The target is the ATP-dependent RNA helicase HrpB C-terminal domain-containing protein from bacteria.

Target sequence: MCEGRRSFAELREAARAGELVEWLRGRLTPEQSRVLARMAPERVALARGRQARVRYEAGKTPHVASRLQDFFGMREGPKVAGGRVRVVLQLLAPNQRPVQVTTDLAGFWSRHYPRVRRELGRRYPRHAWPEDPLAGLKE

Starting nanobody, numbered sequentially along the chain: QVQLVESGGGLVQPGGRLRLSCAASGFTSSPDNMQWYRQSPGTERELVAAINDFLGLIDYGDSVKGRFTISRDNAKTTVYLEMNSLKPEDTATYYCSAFHKEELYWGRGTQVTVSS

In silico complex, binder last:
Amino acid sequence: MCEGRRSFAELREAARAGELVEWLRGRLTPEQSRVLARMAPERVALARGRQARVRYEAGKTPHVASRLQDFFGMREGPKVAGGRVRVVLQLLAPNQRPVQVTTDLAGFWSRHYPRVRRELGRRYPRHAWPEDPLAGLKE
Amino acid sequence: QVQLVESGGGLVQPGGRLRLSCAASGFTSSPDNMQWYRQSPGTERELVAAINDFLGLIDYGDSVKGRFTISRDNAKTTVYLEMNSLKPEDTATYYCSAFHKEELYWGRGTQVTVSS
């Protein structure tokens, strides 16, 4: 990117293949690399130490997809850009189908989780469905 | 090959109404989740409304609750956004989006302008 001999074709291919971050990492000073990692991390922490890959697309809000169980215990969803940008959450059922897309995890817990708990608890009785999603998962 | 095409945007006076449509084509199966986002210049793209077929959940951004309604046709190929009581703050490019098989797809947007 910063070198004058890089072609638009190489940059376009790296961006389309999702390789732009790695290409940039190889060209950055240690300080620039620390800033990039803070502003656009490859992964964000979810509940219980789980890490979820963040998807970045030019001009669009970053997003993650993970099973709803990975969010129990979290009041608010993860942010990027130094805490300035909420990540769009694709909240998945055990069968990987989304039950909701949202940037408002706290609102999802209050408005929708009671119904989601009843419906998914009936379909997936061996999964944990705590009554209080903010209490987190035990075990 | 996958396409999301928005329509129905335009210029409207404050307090007015618009109905946006998003036609989905090229998917191998109907997406379970379709959404509307909007973006004004210099701001982040924000979620406006989402509709989910799996459990039938519908959600709205705080600034549009009570004024906007998302819906989907029976064939699940078109999602709508009925916009009432429009305010100048609703001026934005509105984007349709679908989450399907772990990928997030976007339309190219339709402009809504609310001005006197």

All structures and binding effects described here were computed, not measured in an experiment.

## Step 1: E102K

The mutation E102K, in the binder's CDR3, left the modelled interaction about the same. Glu102 had only grazed the target's Gln96, and lysine did likewise. Reversing a charge probably mattered little at so marginal a contact with an uncharged partner. The starting design remained the running best.

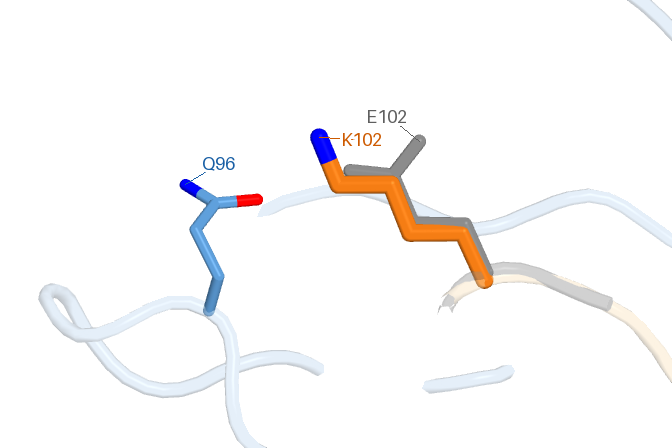
E102K beside the target's Gln96, with the old side chain in gray, the new one in orange and the target in blue. Only one of the repeated predictions is pictured each time, with dashes for its possible hydrogen bonds; the description keeps to bonds found in a majority of the models.

## Step 2: A50F and L104R

With A50F in CDR2 and L104R in CDR3, the modelled interaction became much weaker. The binder's Ala50 had lightly touched the target's Gln100 and Val101, while Leu104 had rested against the target's His63. The mutant could not be placed reliably, so its contacts were unknown. A phenyl ring may have been too large for the space at 50, or arginine may have suited His63 poorly. Both mutations were dropped.

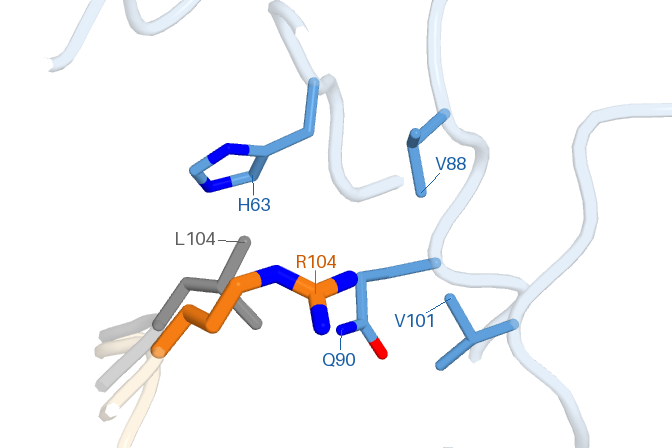
L104R with the target's His63, Val88, Gln90 and Val101.

## Step 3: F54Y and L57R

Two CDR2 mutations, F54Y and L57R, together weakened the modelled interaction. The binder's Phe54 had lain against the target's Ala93, Arg97, Val99 and Leu120. Tyrosine hydrogen-bonded to the target's Arg123 but gave up Ala93 and Leu120. The binder's Leu57 had leaned on the target's His112 and Arg115, whereas arginine lost His112 and brought a positive charge close to Arg115.

The neighbouring Leu55 also lost its backbone hydrogen bond to the target's Arg115 and its contact with Leu120. Lost hydrophobic contact and charge repulsion were both plausible causes, and neither mutation was kept.

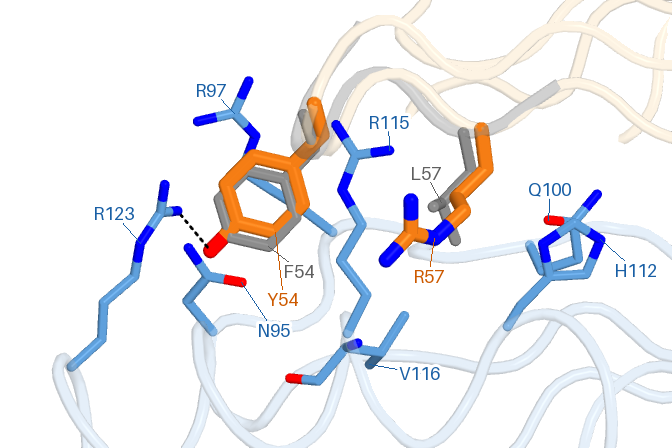
F54Y and L57R among target residues including Arg97, His112, Arg115 and Arg123.

## Step 4: I58T

After I58T in CDR2, the modelled interaction was essentially unchanged. Isoleucine had skimmed the target's Gln100 and His112, and threonine skimmed only His112. The binder's Leu55 slipped off the target's Leu120, and its Phe99 off Ala65, at no evident cost. The side chain at 58 seemed to contribute little, and the running best stayed as it was.

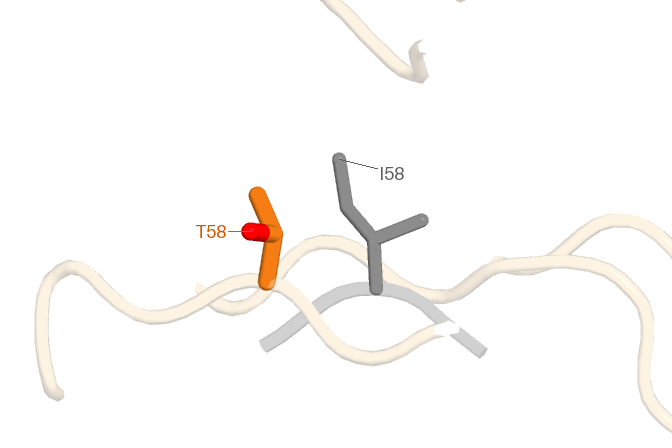
I58T, with no target residue near enough to be drawn.

## Step 5: N33T and L55Q

Combining N33T in CDR1 with L55Q in CDR2 made the modelled interaction far weaker. The binder's Asn33 had touched the target's Pro98 and Val101. Leu55 had filled a hydrophobic patch formed by the target's Val99, Val116 and Leu120, where a strand meets a helix.

No dependable arrangement was predicted for the mutant. Burying a polar amide in that patch could be costly, although the branched threonine at 33 might also have fitted badly. The pair was discarded.

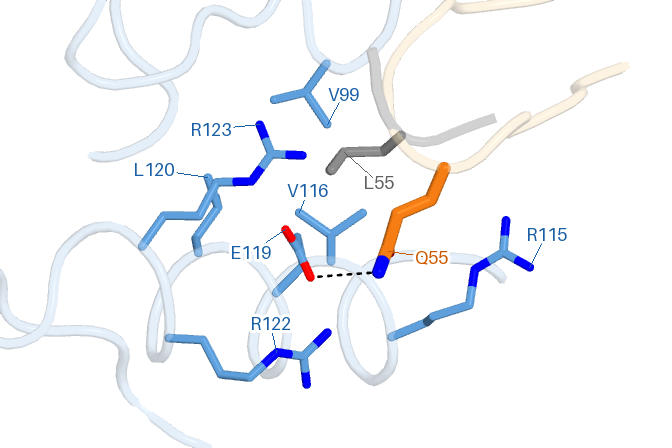
L55Q with target residues including Val99, Arg115, Val116, Glu119 and Leu120.

## Step 6: D32S and L57K

The modelled interaction weakened sharply with D32S in CDR1 and L57K in CDR2. The binder's Asp32 had formed a salt bridge with the target's Arg97 and touched Pro98, and Leu57 had sat against the target's His112 and Arg115.

How this mutant would dock was uncertain. Serine cannot form a salt bridge, and lysine, like arginine in step 3, would presumably have been repelled by Arg115. Either could have explained the loss, and the starting design was still the running best.

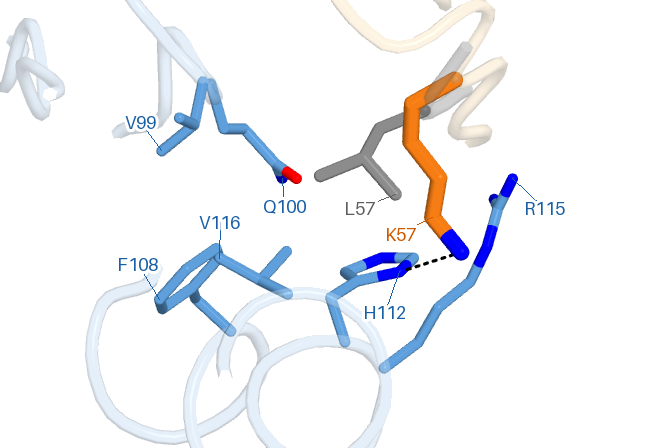
L57K with target residues including Val99, Phe108, His112 and Arg115.

## Step 7: N52T and E102K

Pairing N52T in CDR2 with E102K in CDR3 strengthened the modelled interaction. The binder's Asn52 had hydrogen-bonded to the backbone of the target's Pro98 and touched Val99. Threonine bonded instead to the backbone of Val99 and lay along Val99 and Gln100. The binder's Lys102 settled against the target's Gln96.

Elsewhere, the binder's Asp53 gained a salt bridge with the target's Arg97, Asn33 a hydrogen bond to Gln90, and Tyr37 a contact with Val88, while Leu55 left Leu120. Since E102K alone had been neutral, threonine was the likelier source of the gain, perhaps because its short side chain held a hydroxyl close to the target's strand. Both mutations entered the running best.

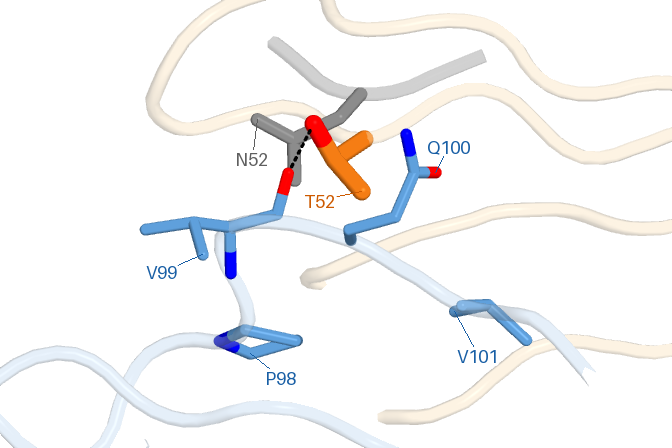
N52T beside the target's Pro98, Val99, Gln100 and Val101.

## Step 8: K101R

K101R, in CDR3, made no appreciable difference to the modelled interaction. Neither lysine nor arginine kept up any contact with the target, so exchanging one positive side chain for another had little to act on. The binder retained Lys101.

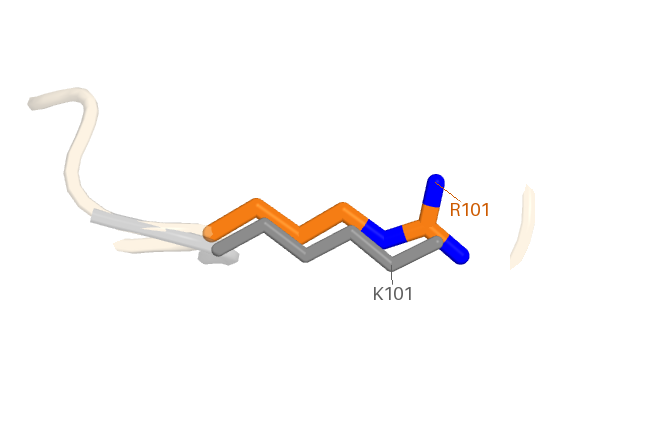
K101R, which has no target residue close enough to show.

## Step 9: N33A

The single CDR1 mutation N33A made the modelled interaction much stronger. Asn33 had hydrogen-bonded to the target's Gln90 and pressed against Val101, whereas alanine only brushed Pro98 and Val101. The binder's Thr52 gained contact with the target's Pro98, and its Tyr37 lost Val88.

These contacts did not readily explain so large a gain. Possibly asparagine had crowded the target's strand, or had cost more to strip of water than its hydrogen bond repaid. The Ala33 design became the running best.

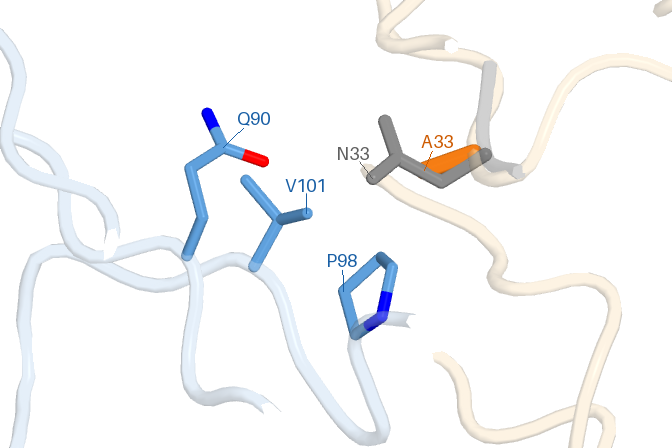
N33A with the target's Gln90, Pro98 and Val101.

## Step 10: L104Q

A stronger modelled interaction followed from L104Q in CDR3. Leucine had simply rested on the target's His63, and glutamine kept that contact while adding a hydrogen bond. The binder's Phe99 shifted from the target's Ala65 and Pro98 to His63 and Val101, and Thr52 lost Pro98.

A neutral amide can donate or accept a hydrogen bond, which probably suited the histidine better than either leucine or the charged arginine tried in step 2. Gln104 was carried forward.

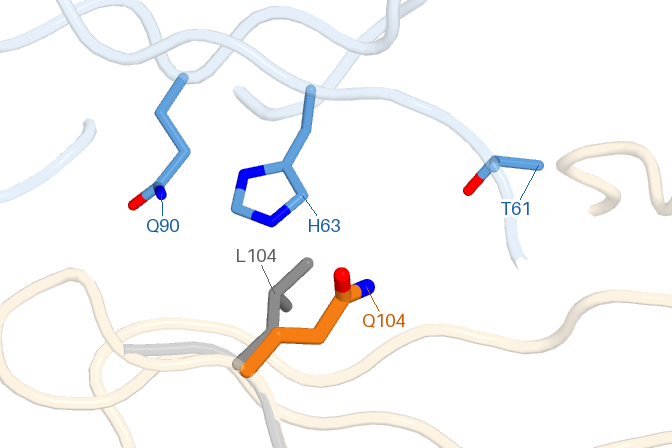
L104Q with the target's Thr61, His63 and Gln90.

## Step 11: K102R

With K102R in CDR3, the modelled interaction held level. In the running best, Lys102 both lay against the target's Gln96 and hydrogen-bonded to it, and arginine preserved the bond with less close contact. As in step 1, the position appeared tolerant of long, charged side chains. Lysine stayed.

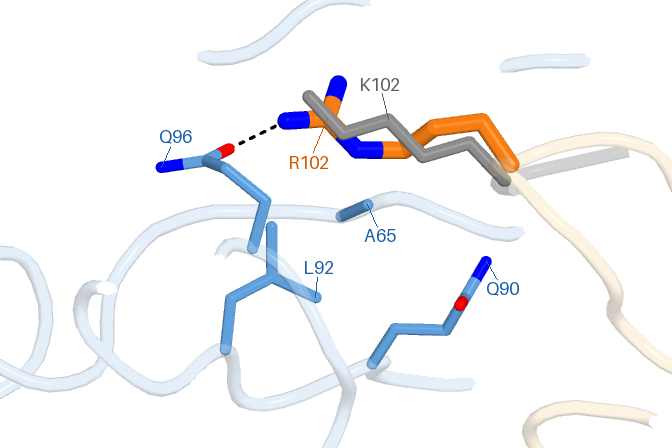
K102R with the target's Ala65, Gln90, Leu92 and Gln96.

## Step 12: T52N and Q104L

T52N and Q104L, which restored two starting residues, weakened the modelled interaction greatly. The binder's Asn52 still touched the target's Val99 and Gln100, but it hydrogen-bonded to Gln100 in place of the Val99 backbone. Leu104 touched the target's His63 without bonding to it.

Other contacts were reshuffled: the binder's Leu55 regained the target's Leu120, for example, while Leu47 left Thr103. The result supported the value of the bonds made by Thr52 and Gln104, without showing each one's share. The running best kept both residues.

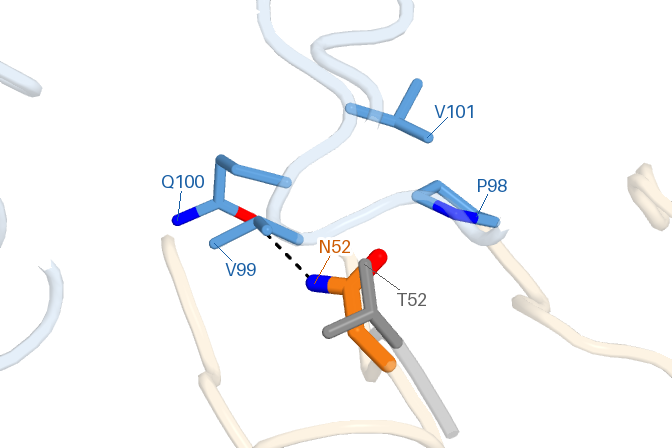
T52N beside the target's stretch from Pro98 to Val101.

## Step 13: I58L and D59K

The modelled interaction got weaker when I58L and D59K were made in CDR2. The backbone hydrogen bond from binder position 58 moved from the target's His112 to Gln100. Asp59 had formed a salt bridge with the target's Arg111 and a hydrogen bond to Thr102. Lysine lost both, pairing with the target's Asp104 but carrying a like charge close to Arg111.

Among other shifts, the binder's Leu57 came off the target's Arg115. Position 58 had tolerated threonine earlier, so the charge reversal was the more probable cause, though it was not tested alone. Neither mutation was adopted.

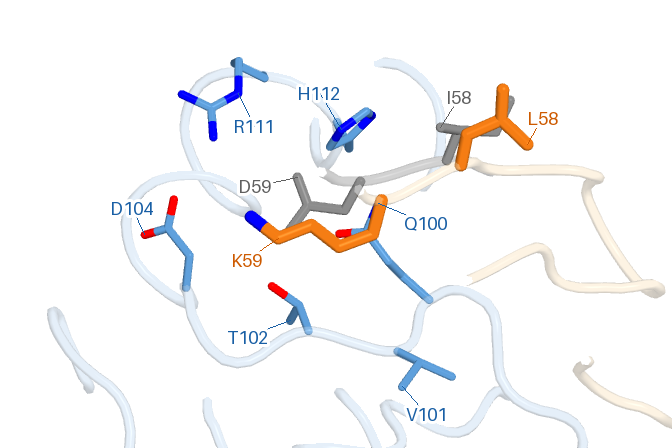
I58L and D59K with target residues including Gln100, Thr102, Asp104, Arg111 and His112.

## Step 14: D59E

D59E, in CDR2, left the modelled interaction about where it was. Glutamate kept the salt bridge with the target's Arg111, touched Thr102 without hydrogen-bonding, and came near the similarly charged Asp104. The binder's Ile58 gained a backbone hydrogen bond to the target's Gln100. Together with step 13, this suggested that negative charge at 59 mattered more than side-chain length. Asp59 remained.

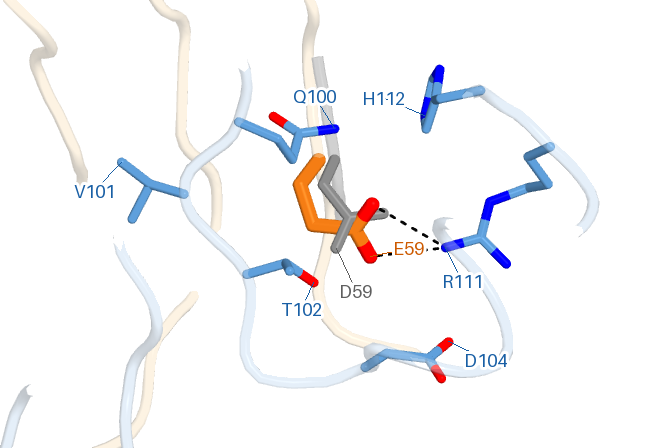
D59E with target residues including Thr102, Asp104, Arg111 and His112.

## Step 15: L57V

The modelled interaction was neither stronger nor weaker with L57V in CDR2. Leucine had touched the target's His112 and Arg115, and valine kept His112 while trading Arg115 for Val99. Small gains and losses nearby may have cancelled, as the binder's Asp59 bonded to the target's His112 and Phe54 lost Leu120. A smaller nonpolar residue thus seemed acceptable where positive ones had featured in weaker designs. The running best was unchanged.

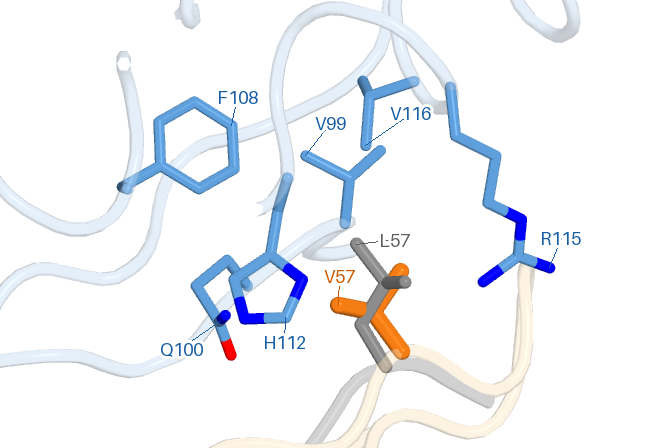
L57V with target residues including Val99, Phe108, His112 and Arg115.

## The resulting design

The best design overall came from step 10 and carried N33A, N52T, E102K and L104Q. Its modelled interaction was far stronger than that of the starting design, and its interface was predicted with confidence.

Final sequence: QVQLVESGGGLVQPGGRLRLSCAASGFTSSPDAMQWYRQSPGTERELVAAITDFLGLIDYGDSVKGRFTISRDNAKTTVYLEMNSLKPEDTATYYCSAFHKKEQYWGRGTQVTVSS

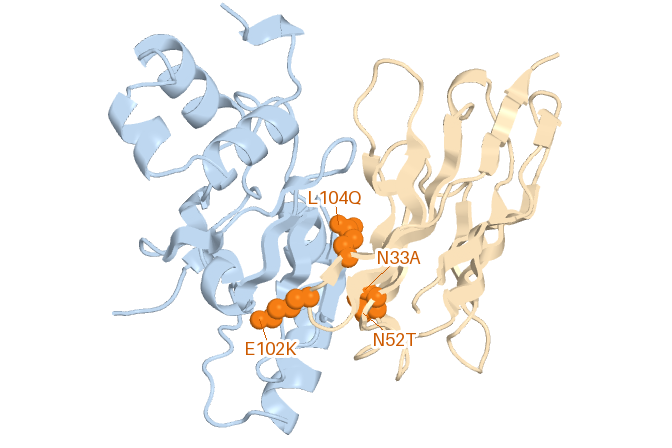
The whole final complex, with the target in pale blue, the binder in pale orange and the side chains that differ from the start as orange spheres.

## What the target wants from a binder

The predictions favored a close fit along the target's strand from Val99 to Thr102. On the binder, this meant a small alanine at 33, a threonine at 52 bonding to the strand's backbone, and support from Leu47, Ala50 and Phe99. Glutamine at 104 was the preferred partner for the target's His63.

The favored designs also kept nonpolar residues in CDR2, with Phe54 and Leu55 over the target's Val99 and the adjacent helix, and leucine or valine at 57 against His112. Acidic binder residues met the target's arginines: Asp32 and Asp53 at Arg97, and aspartate or glutamate at 59 at Arg111. Binder positions 58, 101 and 102 tolerated the single substitutions tried.

The predictions argued against positive charge at binder positions 57 and 59, beside the target's arginine-rich helix. They also cautioned against bulk at 50, more polar residues at 54 or 55, arginine at 104 and loss of the acid at 32. All these warnings came from paired mutations, so they are less certain than the preferences for Ala33 and Gln104.